# Mutating a helical minibinder against a repressor protein

A tryptophan, one residue from the end of the chain, marks the edge of a largely helical site on the target, a repressor protein. The binder is a 63-residue minibinder with two helices. All structures and binding outcomes here are computed predictions, not measurements.

Target sequence: MTILDRIRSLANDRKVTLAELERNLNFSNGSLRKWETSTPSGDKIEKIADYFNVSVDYLLGRTKNPYTSNDDLMNTQELETLIMFRKETEDMSDDEKERFNKALFSMMKNARALAKDDSFWK

Starting binder: SSKREELEAAADILEREHKEIQREIKRLKKRGAPKEEIRRAERRQERNQVSILLFLFNILSSQ

A model of the two together, with the target as the first chain:
């Protein structure tokens, strides 16, 4: 499988055409087709990986898991969580996203404090 | 205690990443960066948020 084959698969899953992808990433029209026979720059690979929220390693074929770097493999639970998270947040306003992000971070800090309490681990 | 150590290390990384990504997004928006650059940073934030959610699930299920 080429890098372009993986990009086509991701684009199809998200119902995005290659032309839309090129426009959204400010690539030249038709430039992705060149990747069938040539190696793209690392900058362009990173932009694609970020757009689809997948690892560069997945695009390069170094892993079968599309959703993390080699150090952060994504299991079934992680993938399901990402899909649900995207659905729950796609319609949020900027203000709602900011409040949600702050609330999530606050919850993490509280949970971290509990984790440092020896009685929590029994 | 390996699970406890893993969760504490993950919390440190997640907190650091959260602050870094938030600062970057604010900077990009303030300077009027291209939409693609802002979208890329927001996707990084999304991955960080998912990781935080999973961290919370791991902590709560460990009670």
């Amino acid at each position: 499988m080429t890098i372009l084959d993986r990009i086509r698969s991701l684009a199809n899953d998200r119902k995005v055409t290659l032309a839309e992808l090129e426009r959204n990433l400010n690539f030249s029209n038709g430039s992705l087709r060149k990747w069938e026979t040539s190696t793209p720059s690392g900058d362009k690979i990173e932009k694609i990986a970020d757009y689809f929220n997948v690892s560069v390693d997945y695009l390069l074929g170094r892993t079968k898991n599309p959703y993390t770097s080699n150090d952060d493999l994504m299991n079934t639970q992680e993938l399901e969580t990402l899909i649900m998270f995207r659905k729950e947040t796609e319609d949020m306003s900027d203000d709602e996203k900011e409040r949600f992000n702050k609330a999530l971070f606050s919850m993490m800090k509280n949970a971290r404090a509990l984790a440092k309490d020896d009685s929590f681990w029994k | 205690s390996s699970k406890r150590e893993e969760l504490e290390a993950a919390a440190d990384i997640l907190e650091r990443e959260h602050k870094e990504i938030q600062r970057e997004i604010k900077r990009l928006k303030k300077r009027g960066a291209p939409k693609e650059e802002i979208r890329r940073a927001e996707r990084r934030q999304e991955r960080n948020q998912v990781s935080i959610l999973l961290f919370l699930f791991n902590i709560l299920s460990s009670q």

Each trial mutates the running best, initially the starting binder, and is compared with it. Mutated residues belong to the binder, and the partners they contact belong to the target.

## Trial 1: Ile52Val

Ile52, in helix 2, packs against target Leu104 and Met108. What Ile52Val produces is essentially unaltered predicted binding, and it is not kept. Valine retains both partners and adds Phe105, suggesting that either branched hydrophobe fits.

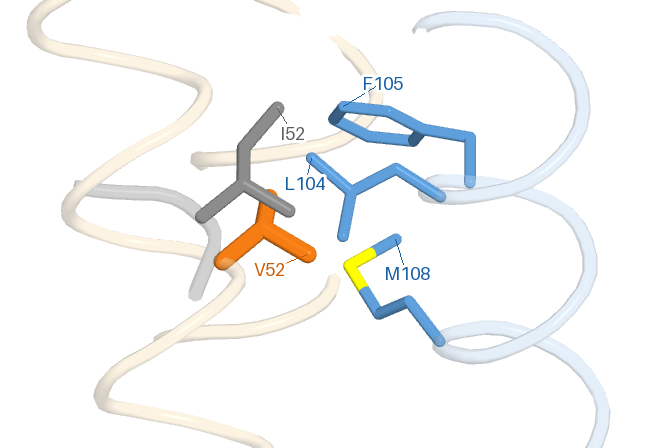
Ile52Val beside target Leu104, Phe105 and Met108, with the old side chain gray, the new one orange and target residues blue. Only one of the repeated predictions is pictured each time, with dashes for its possible hydrogen bonds; some don't hold up in repeat predictions, and the text doesn't count them.

## Trial 2: Arg4Phe + Glu36His + Leu54Ser

Arg4, in helix 1, pairs with target Asp118 and lies against Trp121. In helix 2, Glu36 has no stable partner, while Leu54 touches Gln77, Glu78 and Thr81. When these mutations are modeled, the complex is destabilized, and they are dropped. Phe4 touches only Lys116, His36 and Ser54 have no lasting contacts, and the binder's packing on Phe120 and Trp121 recedes. Losses at either position 4 or 54 could be responsible.

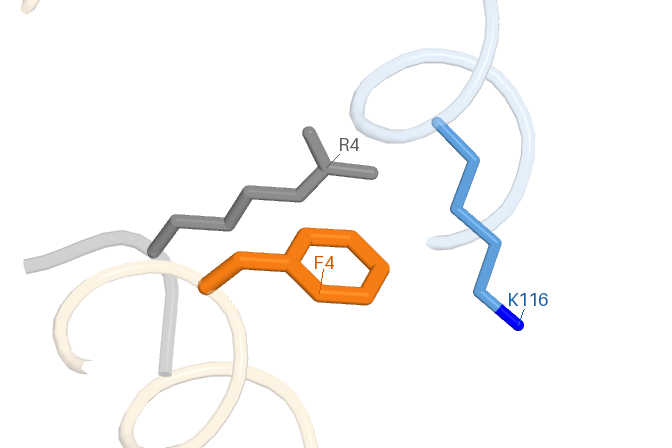
Arg4Phe near target Lys116, with the old binder superposed on the new pose.

## Trial 3: Gln49Ile

Gln49, in helix 2, rests on target Phe85 and Leu104 and hydrogen-bonds to Asn101. The predicted effect of Gln49Ile on binding is negative, so glutamine stays. Isoleucine preserves the packing but cannot form the hydrogen bond, which probably explains the decline.

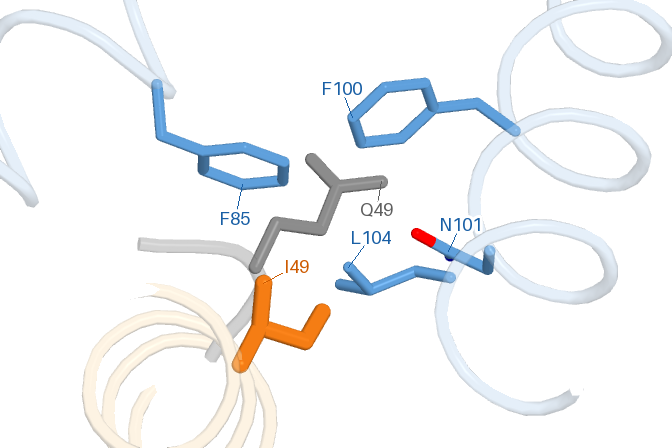
Gln49Ile among target Phe85, Phe100, Asn101 and Leu104.

## Trial 4: Arg47Leu

Arg47, in helix 2, hydrogen-bonds to target Asn53. As a result of Arg47Leu, predicted affinity is neither appreciably gained nor lost, and the running best stands. Leucine packs against Leu82, perhaps offsetting the missing polar contact.

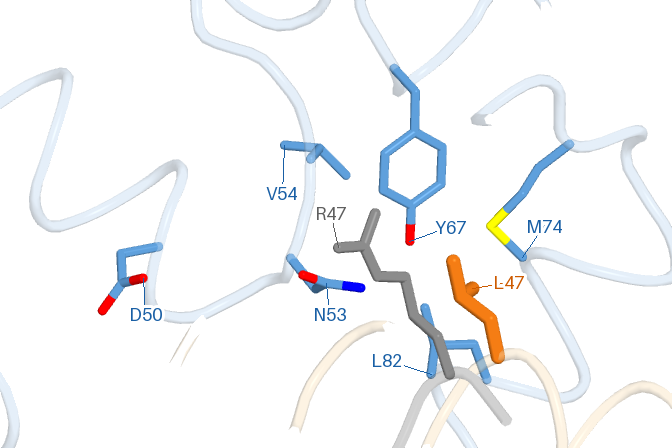
Arg47Leu near target Asn53, Met74 and Leu82.

## Trial 5: Arg4Lys

Arg4 forms a salt bridge with target Asp118 and touches Trp121. Arg4Lys produces much the same predicted binding and is not adopted. Lysine keeps both interactions and also touches Lys116, so either long, positive side chain appears adequate.

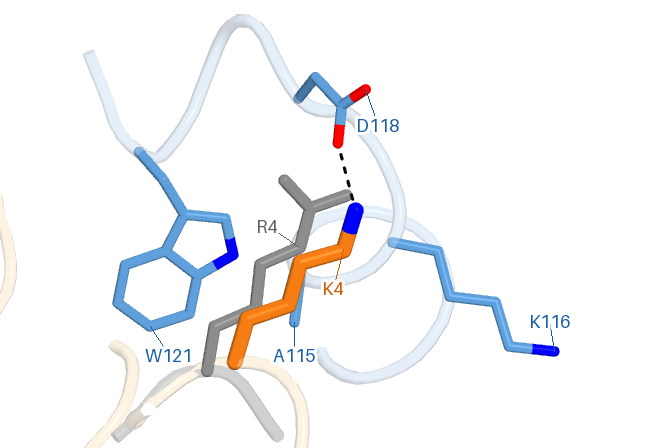
Arg4Lys near target Lys116, Asp118 and Trp121, with the old binder superposed on the new pose.

## Trial 6: Leu60Tyr

Leu60, late in helix 2, makes no persistent target contact. When Leu60Tyr is modeled, the complex is stabilized, and this variant becomes the running best. Tyrosine reaches Ala111 and Leu114, its larger ring probably covering nonpolar surface that leucine misses.

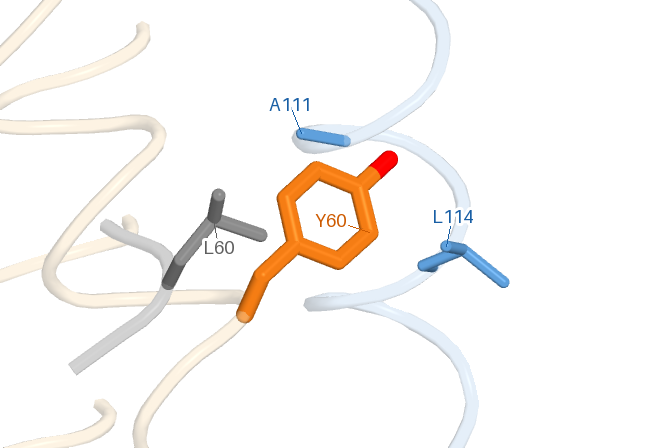
Leu60Tyr beside target Ala111 and Leu114.

## Trial 7: Glu15Gln + Arg47Val + Ser51Lys

Glu15, in helix 1, touches target Phe105 and Met108 and pairs with Arg112. In helix 2, Arg47 now hydrogen-bonds to the Asp71 backbone, and Ser51 has no stable partner. The predicted effect on binding is positive, and all three mutations are carried forward. Gln15 keeps the packing without the salt bridge, Val47 meets Asp72 and Met74, and Lys51 lies against Glu78. The added packing and a positive charge near acidic residues may help, but no mutation can be credited alone.

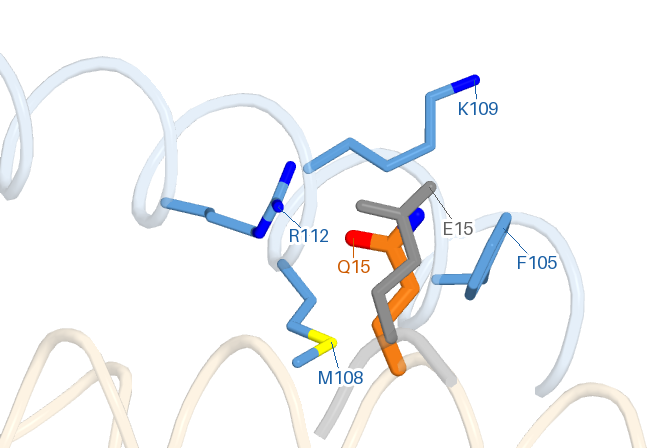
Glu15Gln near target Phe105, Met108, Lys109 and Arg112.

## Trial 8: Glu17Arg

Glu17, in helix 1, lacks a lasting target contact. With Glu17Arg, predicted affinity is neither clearly gained nor lost, and glutamate stays. Arginine forms a salt bridge with Asp71, but pairing with this loop residue apparently adds little.

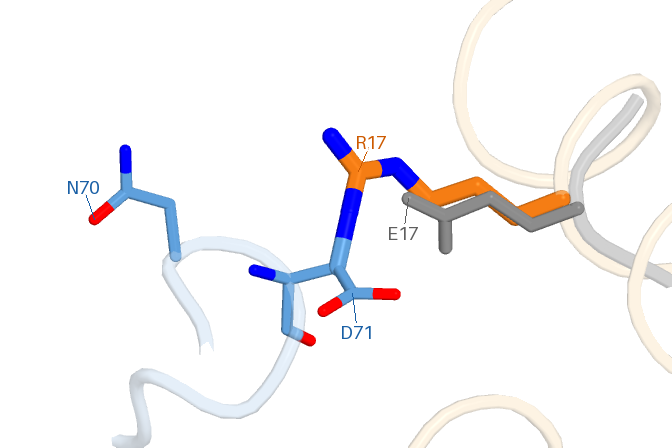
Glu17Arg near target Asn70 and Asp71.

## Trial 9: Gln49Lys

Gln49 contacts target Phe85, Asn101 and Leu104. What Gln49Lys produces is much weaker predicted binding, and it is discarded. Lysine still hydrogen-bonds to Asn101 and touches Leu104, but both it and binder Val50 lose Phe85. A charge is probably costly in these largely hydrophobic surroundings.

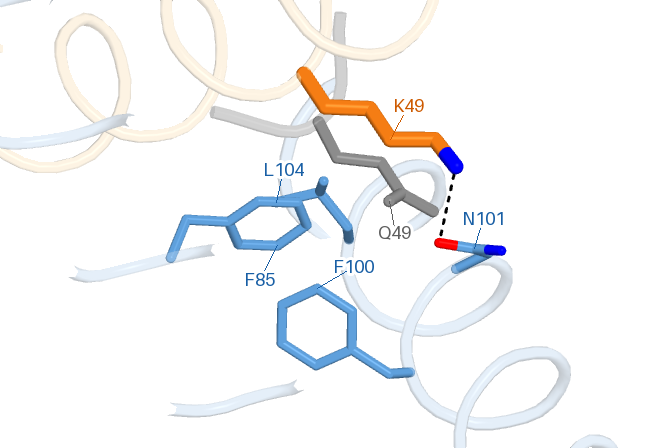
Gln49Lys among target Phe85, Phe100, Asn101 and Leu104.

## Trial 10: His18Tyr + Lys51Ser

His18, in helix 1, packs against target Phe105, and Lys51 against Glu78. When this pair of mutations is modeled, the complex is destabilized, so neither is kept. Tyr18 retains Phe105 and adds hydrogen bonds to Asn101, whereas Ser51 loses Glu78. Removing the lysine may outweigh the new bonds, although the tyrosine could also be unfavorable.

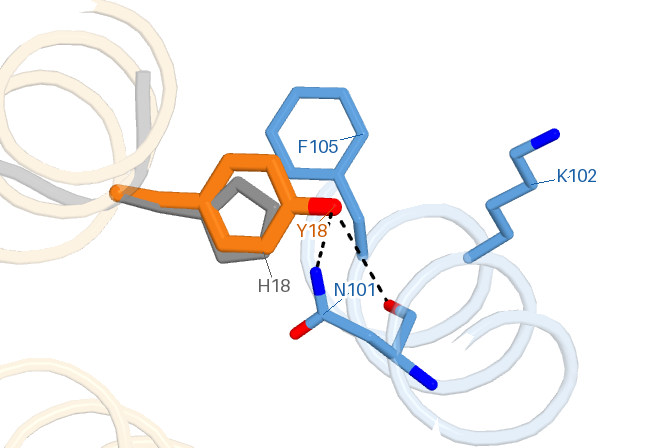
His18Tyr near target Asn101, Lys102 and Phe105.

## Trial 11: Arg40Glu + Ile59Leu

In helix 2, Arg40 has no stable partner, and Ile59 touches target Ala111 and Phe120. The computed effect on binding is positive, making this variant the running best. Glu40 only grazes Thr68, while Leu59 extends its packing to Ala115 and Trp121. A closer hydrophobic fit is a plausible cause, though neither mutation is tested alone.

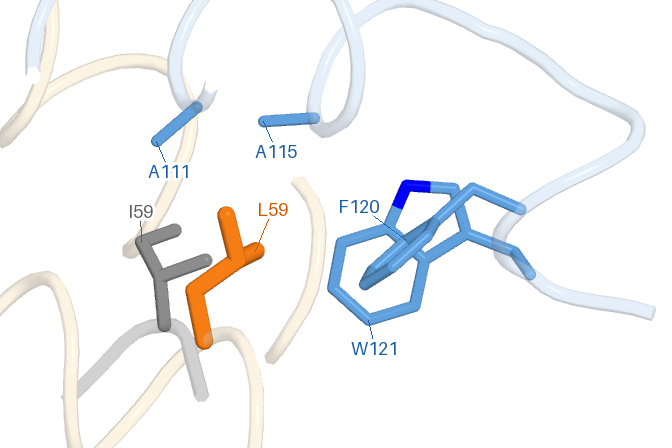
Ile59Leu among target Ala111, Ala115, Phe120 and Trp121.

## Trial 12: Glu36Gln + Glu37Thr

Neither helix 2 glutamate contacts the target consistently. As a result of these mutations, predicted affinity hardly moves, and they are set aside. Gln36 brushes target Glu46 and Val56, and Thr37 finds no stable partner, consistent with peripheral positions.

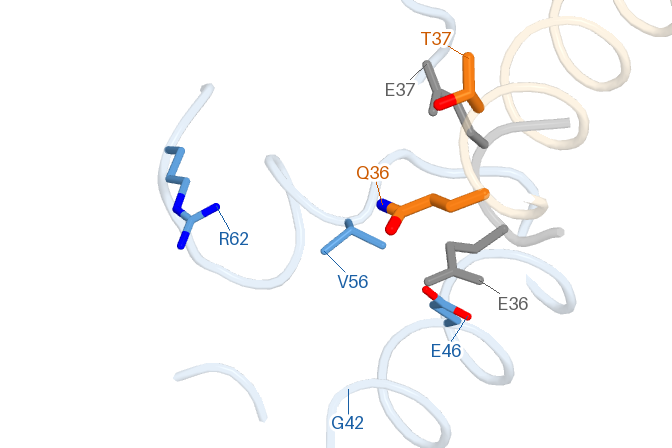
Glu36Gln + Glu37Thr near target Glu46 and Val56.

## Trial 13: Asp12Ser

Asp12, in helix 1, forms salt bridges with target Arg112 and Lys116. Asp12Ser produces far weaker predicted binding, so aspartate stays. Serine hydrogen-bonds to Arg112, but both salt bridges vanish, and binder Phe55 loses Ala111. The negative charge likely anchors helix 1 to this basic patch.

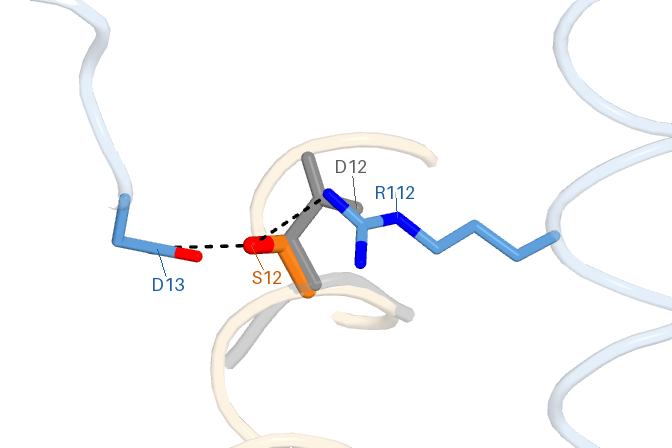
Asp12Ser with target Asp13 and Arg112, with the old binder superposed on the new pose.

## Trial 14: Glu40Tyr

Glu40 makes only glancing contact with target Thr68. When Glu40Tyr is modeled, the complex is essentially unaffected, and the running best stands. Tyrosine packs against Asp50 without evident benefit, suggesting a tolerant position.

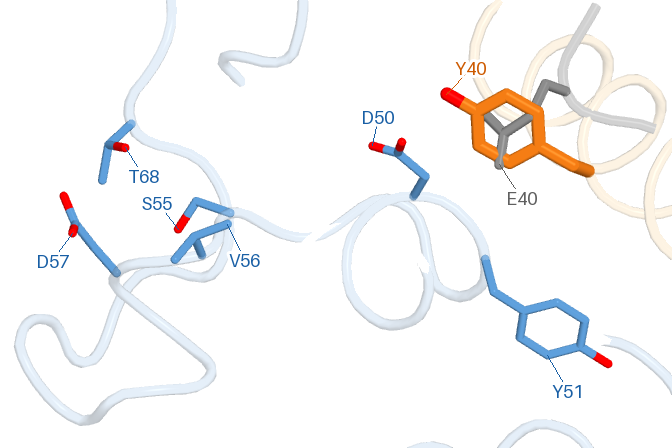
Glu40Tyr near target Asp50, Tyr51 and Thr68.

## Trial 15: Leu54Ile

Leu54 lies against target Gln77, Glu78 and Thr81. The predicted effect of Leu54Ile on binding is about neutral, and leucine is retained. Isoleucine touches the same residues, so hydrophobic bulk may matter more here than branching.

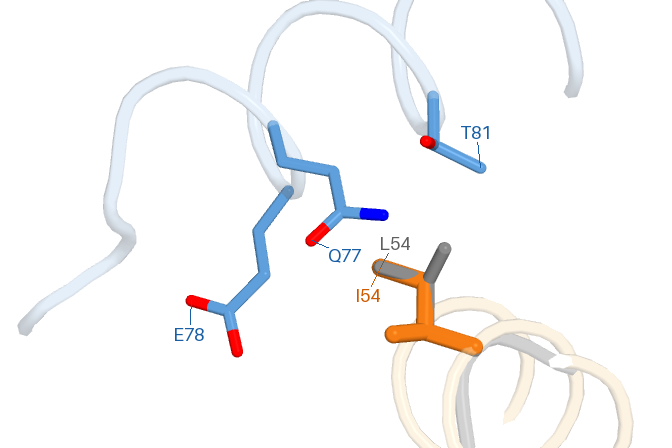
Leu54Ile beside target Gln77, Glu78 and Thr81.

## Trial 16: Gln49Glu + Lys51Ala

Gln49 touches target Phe85 and Leu104 and bonds to Asn101, while Lys51 touches Glu78. As a result of these mutations, much predicted affinity is lost, and both are dropped. Glu49 keeps glutamine's contacts, Ala51 has no stable partner, and binder Gln22 loses its hydrogen bond to Asn101. Burying a charge at 49 may again be costly, but its effect cannot be separated from the lysine's removal.

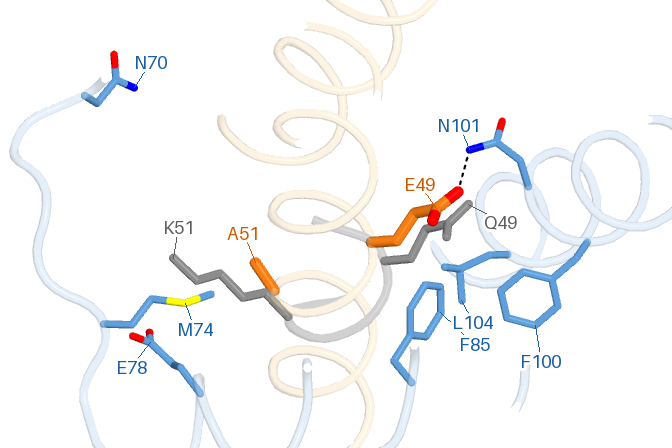
Gln49Glu + Lys51Ala near target Glu78, Phe85, Asn101 and Leu104.

## Trial 17: Arg44Tyr + Val47Ile + Leu53Phe

In helix 2, Arg44 touches target Ser69 and makes a backbone hydrogen bond with Asn70. Val47 touches Asn70 and Met74, and Leu53 rests on Phe85 and Leu104. What these mutations produce is weaker predicted binding, and none is kept. Tyr44 loses its partners, Ile47 retains only Met74, and Phe53 trades Leu104 for Thr81 while keeping Phe85. Either lost loop contacts or a poorer fit at 53 could explain the decline.

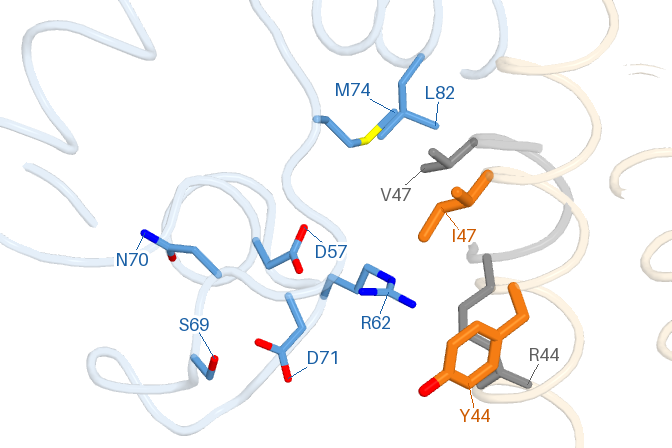
Arg44Tyr + Val47Ile near target Ser69, Asn70 and Met74.

## The resulting design

The overall best is the trial 11 design, carrying Glu15Gln + Arg40Glu + Arg47Val + Ser51Lys + Ile59Leu + Leu60Tyr. Its predicted binding is far better than the starting binder's, and its interface is modeled with confidence.

Final binder: SSKREELEAAADILQREHKEIQREIKRLKKRGAPKEEIREAERRQEVNQVKILLFLFNLYSSQ

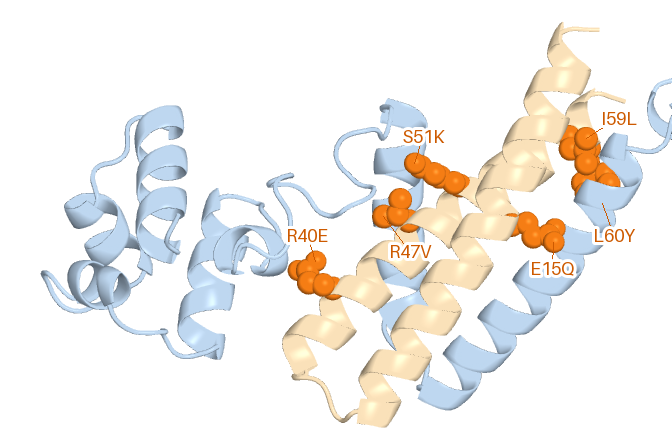
The final complex, with the target pale blue, the binder pale orange and side chains that differ from the start as orange spheres.

## What the predictions favor

The predictions favor a hydrophobic face on binder helix 2. Val50, Leu53 and Leu54 cover the target surface around Thr81 and Phe85, while Ile52, Phe55 and Leu56 cover the stretch from Leu104 to Ala111. Valine at 52 or isoleucine at 54 serves about equally well. Toward the target's C terminus, tyrosine at 60 is favored for reaching Leu114, and leucine at 59, which reaches Trp121, is part of an improved pair.

The clearest polar preferences are neutral glutamine at binder position 49, combining packing with a hydrogen bond to target Asn101, and aspartate at 12, facing Arg112 and Lys116. Arginine or lysine at 4 suits target Asp118. Lysine at 51, beside target Glu78, also appears useful, although it only ever changes alongside other mutations.

The predictions argue against a charged or purely hydrophobic residue at 49 and against removing the charge at 12. Shrinking 51 or 54 is also suspect, on less direct evidence. New contacts from peripheral positions 17, 36 and 40 bring little predicted benefit.